Interviewer: The target is a bacterial DUF559 domain-containing protein.

Target sequence: MPRNTIIPYNPKLKQFARDLRNNSTLSEVLLWRQIKGQKLGYEFHRQVPIDEFIVDFYCHELMLAIEIEGSSHNDKYDYDMNRQTNLQDLGVKFIRFSDVDVKKNMTGVLSALKNKIDEIVRTSPSVPLQRGI

Starting binder sequence: MNIFKKIGLLFKALGKLIVKLKKLGLFTPKVVEVLAEDREFRLLMEHLPTVVMESNGEMNEQIEQTVDNLVDAAQDNEDVQEAVEEIEKNQ

The predicted pose of the binder on its target:
Amino acid sequence: MPRNTIIPYNPKLKQFARDLRNNSTLSEVLLWRQIKGQKLGYEFHRQVPIDEFIVDFYCHELMLAIEIEGSSHNDKYDYDMNRQTNLQDLGVKFIRFSDVDVKKNMTGVLSALKNKIDEIVRTSPSVPLQRGI
Amino acid sequence: MNIFKKIGLLFKALGKLIVKLKKLGLFTPKVVEVLAEDREFRLLMEHLPTVVMESNGEMNEQIEQTVDNLVDAAQDNEDVQEAVEEIEKNQ
């Protein structure tokens, strides 16, 4: 599909991303179980290297990064305004959730995530319909 | 809140997990051994008592979801899938 933009990444991040996937936090596991297998209609991946950074969850088709703030696992790479600005300049969209919201308000997290996806689909005509093709 | 009620509820939730795993062929000694080493399964198992203790002593959606996450993690494990395939071959 020509609309799936591939953003290059530093290959040195490959092993670091594998280590993060092997050391998932509880909140990462909880959210992953809700979005894996295209449960929201789009394919997400975990601990994805993009440019010089690793994002918690990423959908290539939507160019949407999901991040969990306050995860002890991601504290070294968490919340850097230069990081977010650099990735936004490359076309990446962000949505962030607190660790507490993921653990205690998954309904709210999924609602916000569905709304973000709908917004992206409405405003980006290059994203094709997932169903009925 | 009555801790004996919550201990009883925890055993109910574990029983539910076991029944669901048995229906899927995922409660054999080999599969249980594989799951005991799976990080995501362990994290979810450790979370279950927390969800029960935060409850009102009654089964709720959060407990049901945690049980379902455990079943899903067990089904998702590639070593479990291999273990099930070996059992099916020997039948």
């Amino acid at each position: 599909m020509p609309r799936n933009t591939i953003i290059p990444y530093n290959p040195k991040l490959k092993q670091f991303a594998r280590d993060l996937r092997n050391n998932s936090t509880l909140s990462e596991v909880l959210l992953w179980r809700q979005i894996k297998g295209q449960k929201l209609g789009y394919e997400f991946h975990r601990q994805v290297p993009i440019d010089e950074f690793i994002v918690d969850f990423y959908c290539h088709e939507l160019m949407l990064a999901i991040e969990i703030e306050g995860s002890s696992h991601n504290d070294k790479y968490d919340y850097d305004m230069n990081r977010q600005t650099n990735l936004q300049d490359l076309g990446v969209k962000f949505i962030r959730f607190s660790d507490v919201d993921v653990k205690k308000n998954m309904t709210g997290v999924l609602s916000a995530l569905k709304n973000k996806i709908d917004e992206i689909v409405r405003t980006s005509p290059s994203v094709p319909l997932q169903r009925g093709i | 809140m009555n801790i004996f009620k919550k201990i009883g509820l925890l055993f109910k939730a574990l029983g539910k997990l076991i029944v669901k795993l048995k229906k899927l062929g995922l409660f054999t000694p080999k599969v249980v051994e594989v799951l005991a080493e799976d990080r995501e399964f362990r994290l979810l198992m450790e979370h279950l008592p927390t969800v029960v203790m935060e409850s009102n002593g009654e089964m709720n959606e959060q407990i049901e979801q945690t049980v379902d996450n455990l079943v899903d993690a067990a089904q998702d494990n590639e070593d479990v899938q291999e273990a099930v395939e070996e059992i099916e071959k020997n039948q």

Designer: All structures and binding effects here are computed predictions, not laboratory measurements.

Interviewer: With the starting binder as the template, what comes of R to Q at position 39 and D to Q at position 76?

Designer: Predicted binding is far weaker, with no reliable placement of the binder. In the template, R39 rests against target N23 and hydrogen-bonds to the backbone of S24, while binder D76 forms a salt bridge with target R33. Glutamine removes the charge at both positions, so either mutation could be responsible.

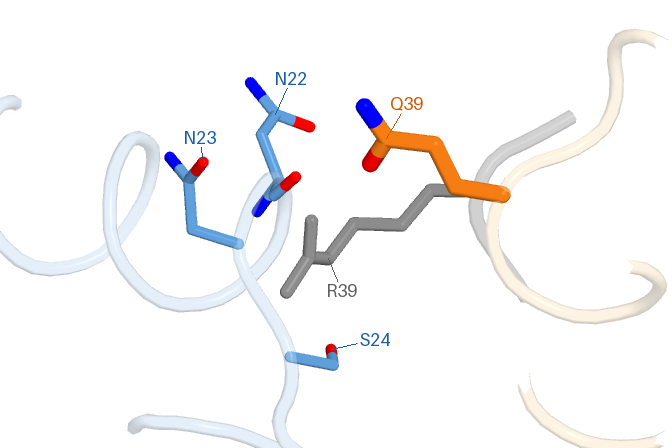
R to Q at position 39, with the old side chain gray, the new one orange, and target N22, N23 and S24 blue. In every panel, a dashed line is a polar contact in that particular model; the discussion ignores those that don't recur across predictions.

Interviewer: What about E to S at position 40 and Q to N at position 65?

Designer: That is a large predicted loss, and the binding mode becomes uncertain. Binder E40 lies against target V29 and pairs with R33 and R46, which a short, neutral serine probably cannot reproduce. Binder Q65 only grazes target Q34, though its mutation may contribute.

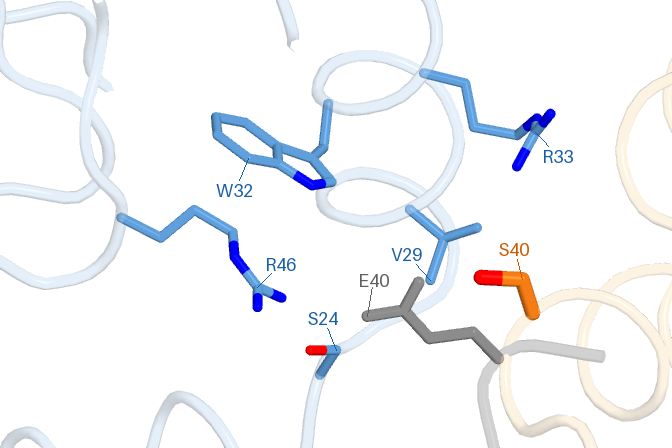
E to S at position 40, with target S24, V29, W32, R33 and R46.

Interviewer: And L to T at position 44, again with Q to N at position 65?

Designer: These are predicted to weaken binding greatly, leaving no dependable complex. Binder L44 sits against target V29, and the smaller, more polar threonine may cover it poorly. The shared mutation at position 65 could also explain both losses.

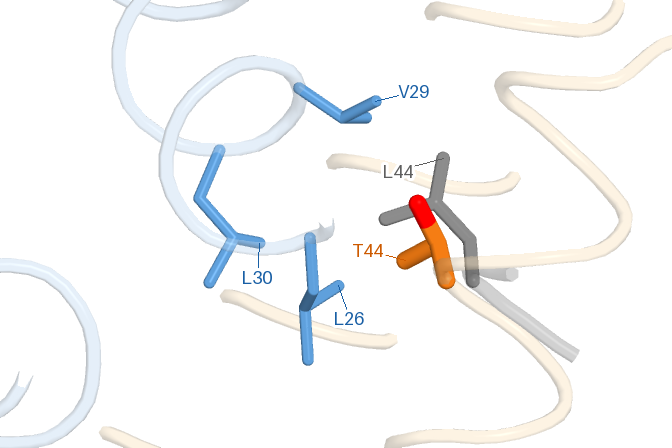
L to T at position 44, with target L26, V29 and L30.

Interviewer: How do L to F at position 43 and D to E at position 72 fare?

Designer: Predicted binding is much weaker, and the pose is unresolved. Binder L43 touches target L26, while binder D72 forms salt bridges with target R33 and K36. Glutamate keeps the charge, so crowding by the phenylalanine ring is a plausible cause.

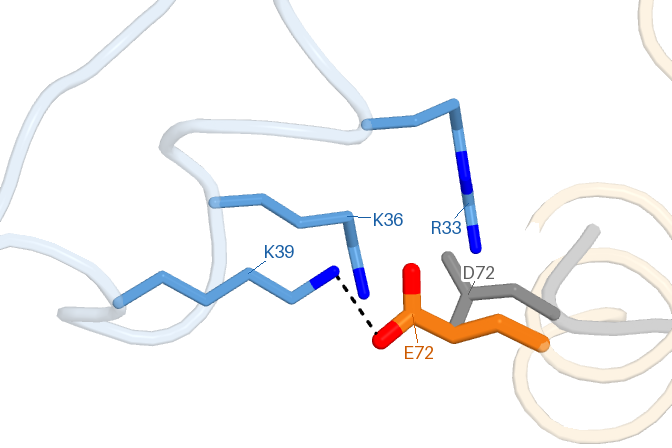
D to E at position 72, with target R33, K36 and K39.

Interviewer: What about R to Q at position 39, L to F at position 44 and A to L at position 73?

Designer: They bring a large predicted loss, without a trustworthy pose. Binder L44 meets target V29, and binder A73 just brushes target R33, so larger residues may not fit. Losing binder R39 is again a possible cause.

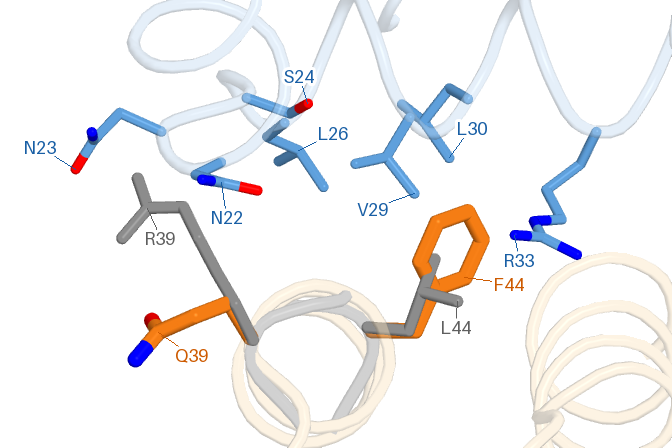
L to F at position 44 and R to Q at position 39, laid onto the template's pose, with target N22, N23, S24, L26, V29, L30 and R33.

Interviewer: And D to Y at position 72 with D to W at position 76?

Designer: Predicted binding is far weaker, and the binder finds no clear position. Both aspartates pair with target R33 in the template. Bulky, neutral aromatics probably leave that basic patch short of charged partners.

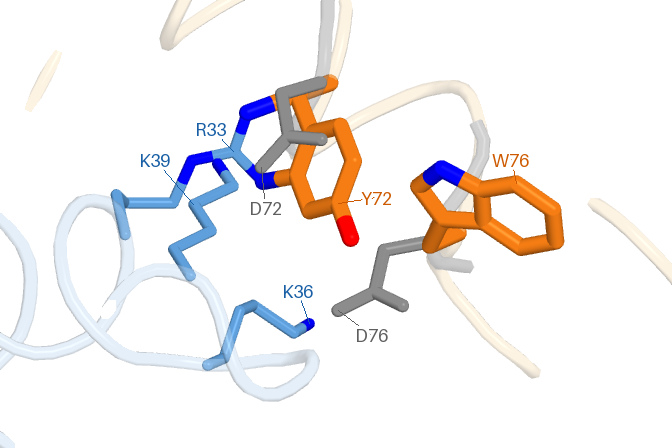
D to Y at position 72 and D to W at position 76, with target R33, K36 and K39.

Interviewer: What follows from R to K at position 39 and N to E at position 69?

Designer: A large predicted loss, with uncertain geometry. Lysine stays positive but may miss arginine's hydrogen bond to target S24. Binder N69 leans on target R33, where an acid would seem suitable, so charge pairing alone does not explain this.

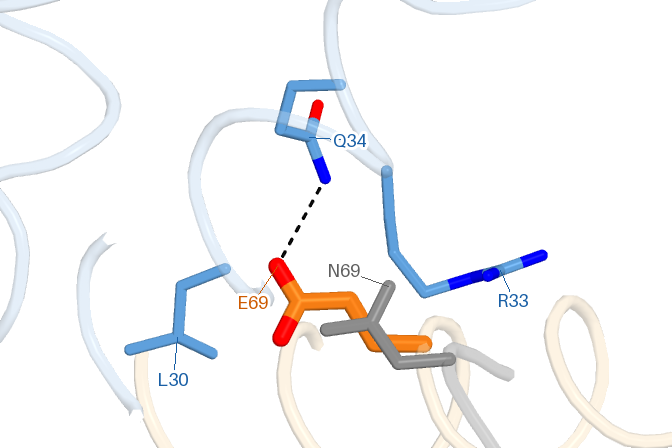
N to E at position 69, with target L30, R33 and Q34.

Interviewer: How about H to Q at position 47 and A to D at position 73?

Designer: The pair is predicted to weaken binding sharply, with no convincing pose. Binder H47 lies against target L26 and L30, which glutamine may cover less well than a ring. Aspartate at position 73 might also bury a charge.

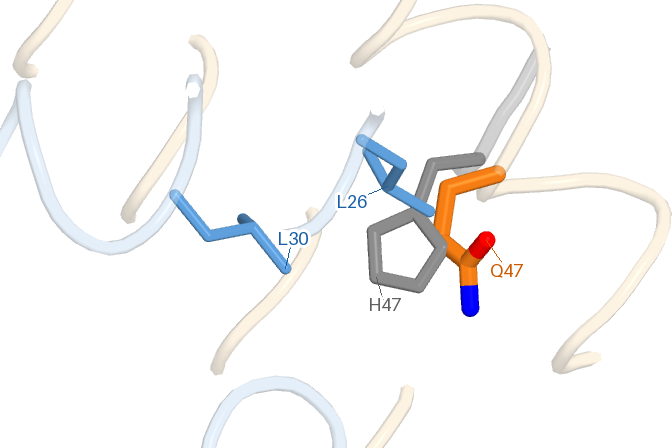
H to Q at position 47, with target L26 and L30.

Interviewer: And K to E at position 5 with D to E at position 72?

Designer: Predicted binding is stronger, and this design becomes the template. The longer E72 keeps the salt bridge to target R33 and reaches K39 in place of K36. Binder position 5 has no lasting contact before or after, though added negative charge may suit this basic site. The gain suggests that F43 caused the earlier loss alongside E72.

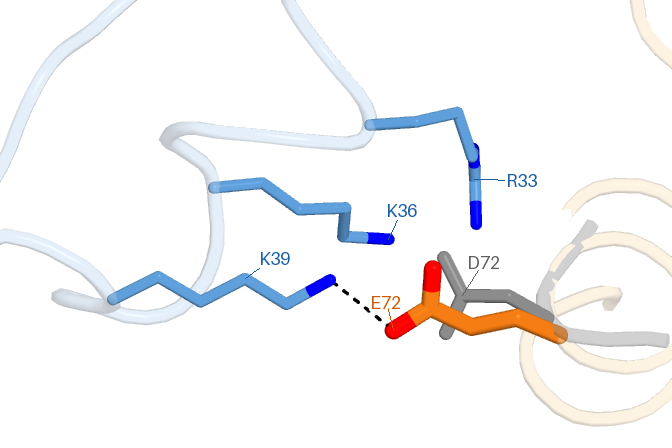
D to E at position 72, with target R33, K36 and K39.

Interviewer: What do E to T at position 40 and N to R at position 69 do?

Designer: They are predicted to weaken binding. Binder T40 touches target V29 and R33, but the salt bridges to R33 and R46 disappear. Binder position 69 leaves target R33 for L30 and a hydrogen bond to the backbone of K103. Elsewhere, binder L44 shifts from target V29 to L26, binder H47 loses target L30, and binder E72 loses target K39. The new contacts apparently fail to compensate.

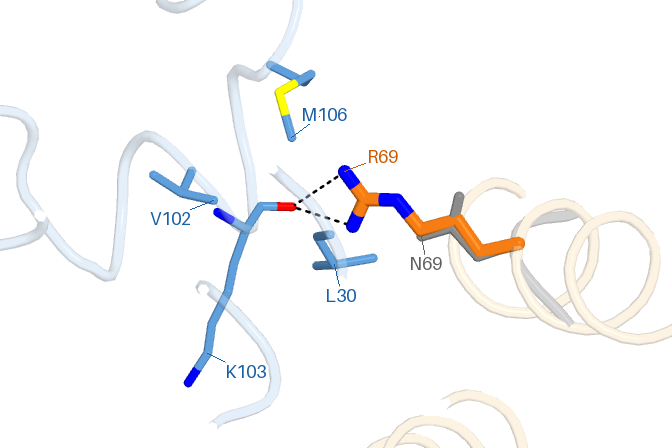
N to R at position 69, the old binder laid onto the new pose, with target L30, V102, K103 and M106.

Interviewer: What about L to E at position 43 and E to S at position 54?

Designer: The predicted loss is large, with no settled placement. Binder E43 would put a charge beside the hydrophobic target L26, while binder S54 cannot keep the salt bridge to target K104. Either could be costly.

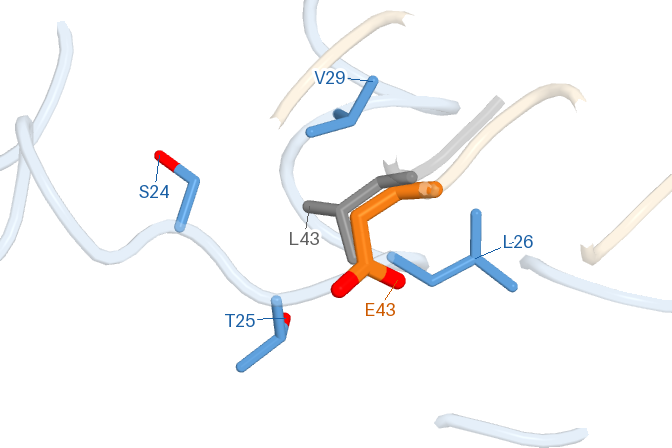
L to E at position 43, with target S24, T25, L26 and V29.

Interviewer: And Q to K at position 62 with N to F at position 69?

Designer: This is a predicted gain, and both mutations enter the template. Binder F69 retains the contact with target R33 and adds Q34, to which binder Q65 now hydrogen-bonds. Binder position 62, previously without steady contact, only skims target K104. The ring's broad surface is the likelier contributor, though its effect is not isolated.

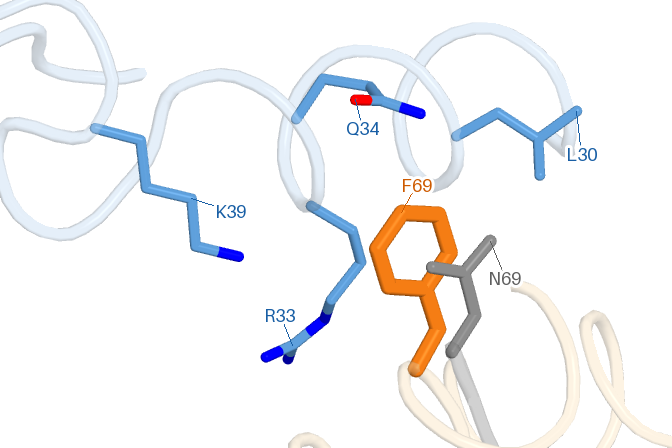
N to F at position 69, with target L30, R33, Q34 and K39.

Interviewer: How do E to M at position 54 and E to W at position 72 fare?

Designer: Predicted binding is far weaker, and the complex is poorly defined. Binder E54 pairs with target K104, and binder E72 with target R33 and K39. Hydrophobic replacements cannot form those salt bridges, which probably explains the loss.

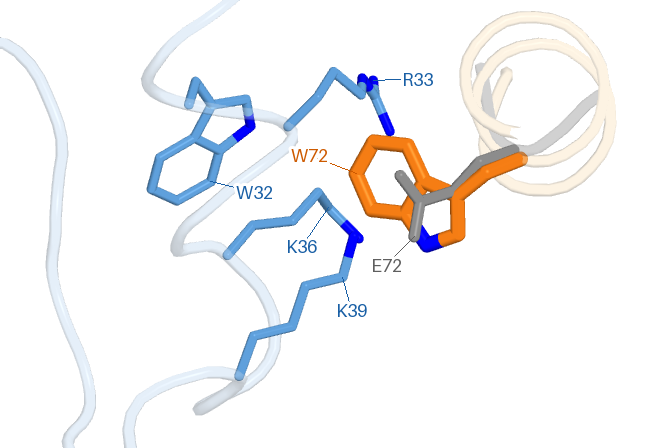
E to W at position 72, laid onto the template's pose, with target W32, R33, K36 and K39.

Interviewer: What about K to M at position 62 and E to R at position 72?

Designer: They give a large predicted loss and no reliable pose. Binder K62 hardly meets the target, so suspicion falls on binder R72, which would likely repel target R33 and K39.

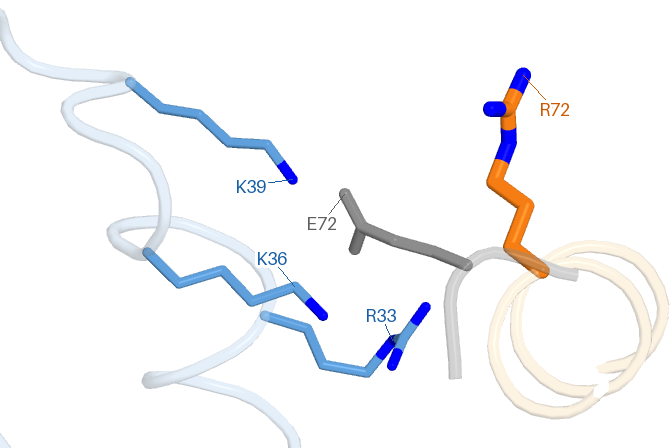
E to R at position 72, with target R33, K36 and K39.

Interviewer: And E to I at position 54 with D to S at position 76?

Designer: These are predicted to weaken binding greatly, leaving the placement in doubt. In this template, binder D76 pairs with target R33 and K36, and binder E54 with target K104. Removing both acids plausibly loosens opposite ends of the interface.

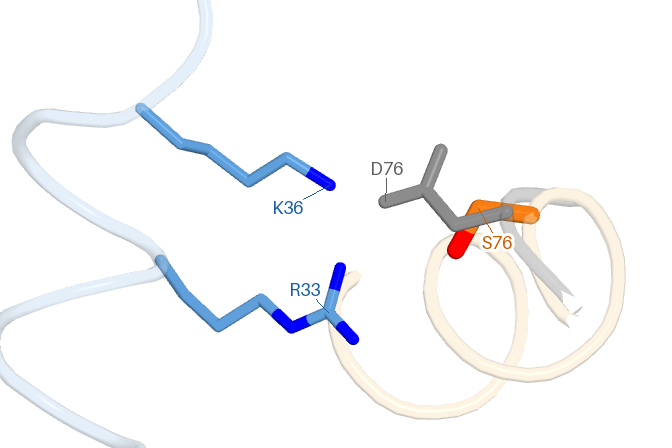
D to S at position 76, with target R33 and K36.

Interviewer: What comes of P to V at position 49, Q to E at position 65 and A to V at position 83?

Designer: Predicted binding is stronger, and all three are kept. Binder E65 preserves the hydrogen bond to target Q34 and adds negative charge near a basic surface. Positions 49 and 83 have no steady target contact before or after, although removing proline may stabilize the binder's third helix. The contacts alone do not explain the gain.

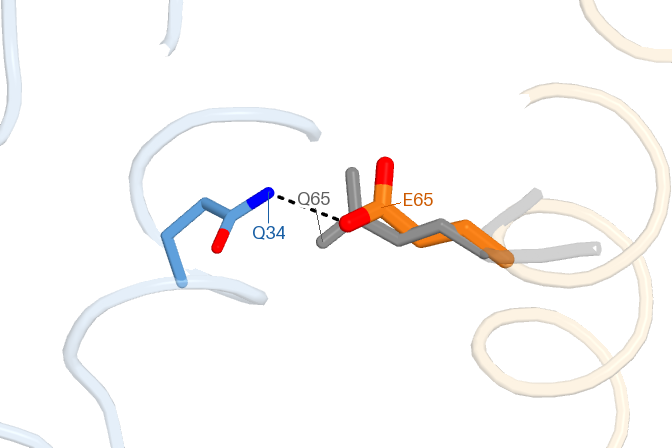
Q to E at position 65, with target Q34.

Interviewer: Which design is best overall?

Designer: That one, with far stronger predicted binding than the start and a confidently modelled interface. It carries E5, V49, K62, E65, F69, E72 and V83.

Final sequence: MNIFEKIGLLFKALGKLIVKLKKLGLFTPKVVEVLAEDREFRLLMEHLVTVVMESNGEMNEKIEETVDFLVEAAQDNEDVQEVVEEIEKNQ

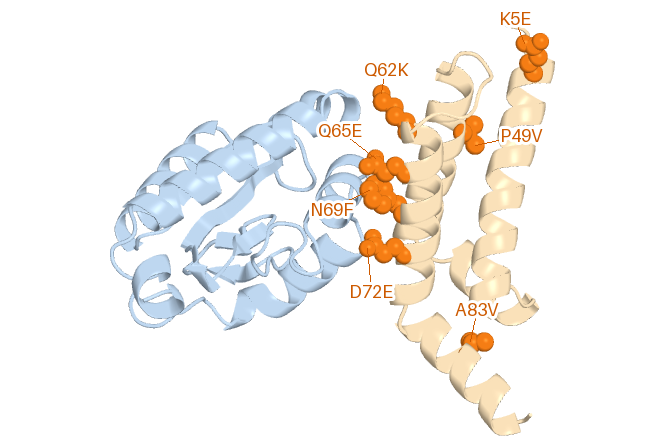
The final complex, target pale blue and binder pale orange, with side chains that differ from the start as orange spheres.

Interviewer: What does this target want from a binder?

Designer: The predictions favor a snug hydrophobic patch flanked by acids. Binder L43, L44 and H47 cover target L26, V29 and L30. Binder E40, E72 and D76 pair with target R33 and, respectively, R46, K39 and K36, while binder E54 meets target K104. They also favor arginine at binder position 39 for the backbone of target S24, and an aromatic at 69 and a hydrogen-bonding partner at 65 beside target Q34.

Because the mutations come in groups, individual preferences are inferences. Still, the predictions argue against neutralizing or reversing the interface acids, and against resizing the hydrophobic patch's side chains or making them more polar.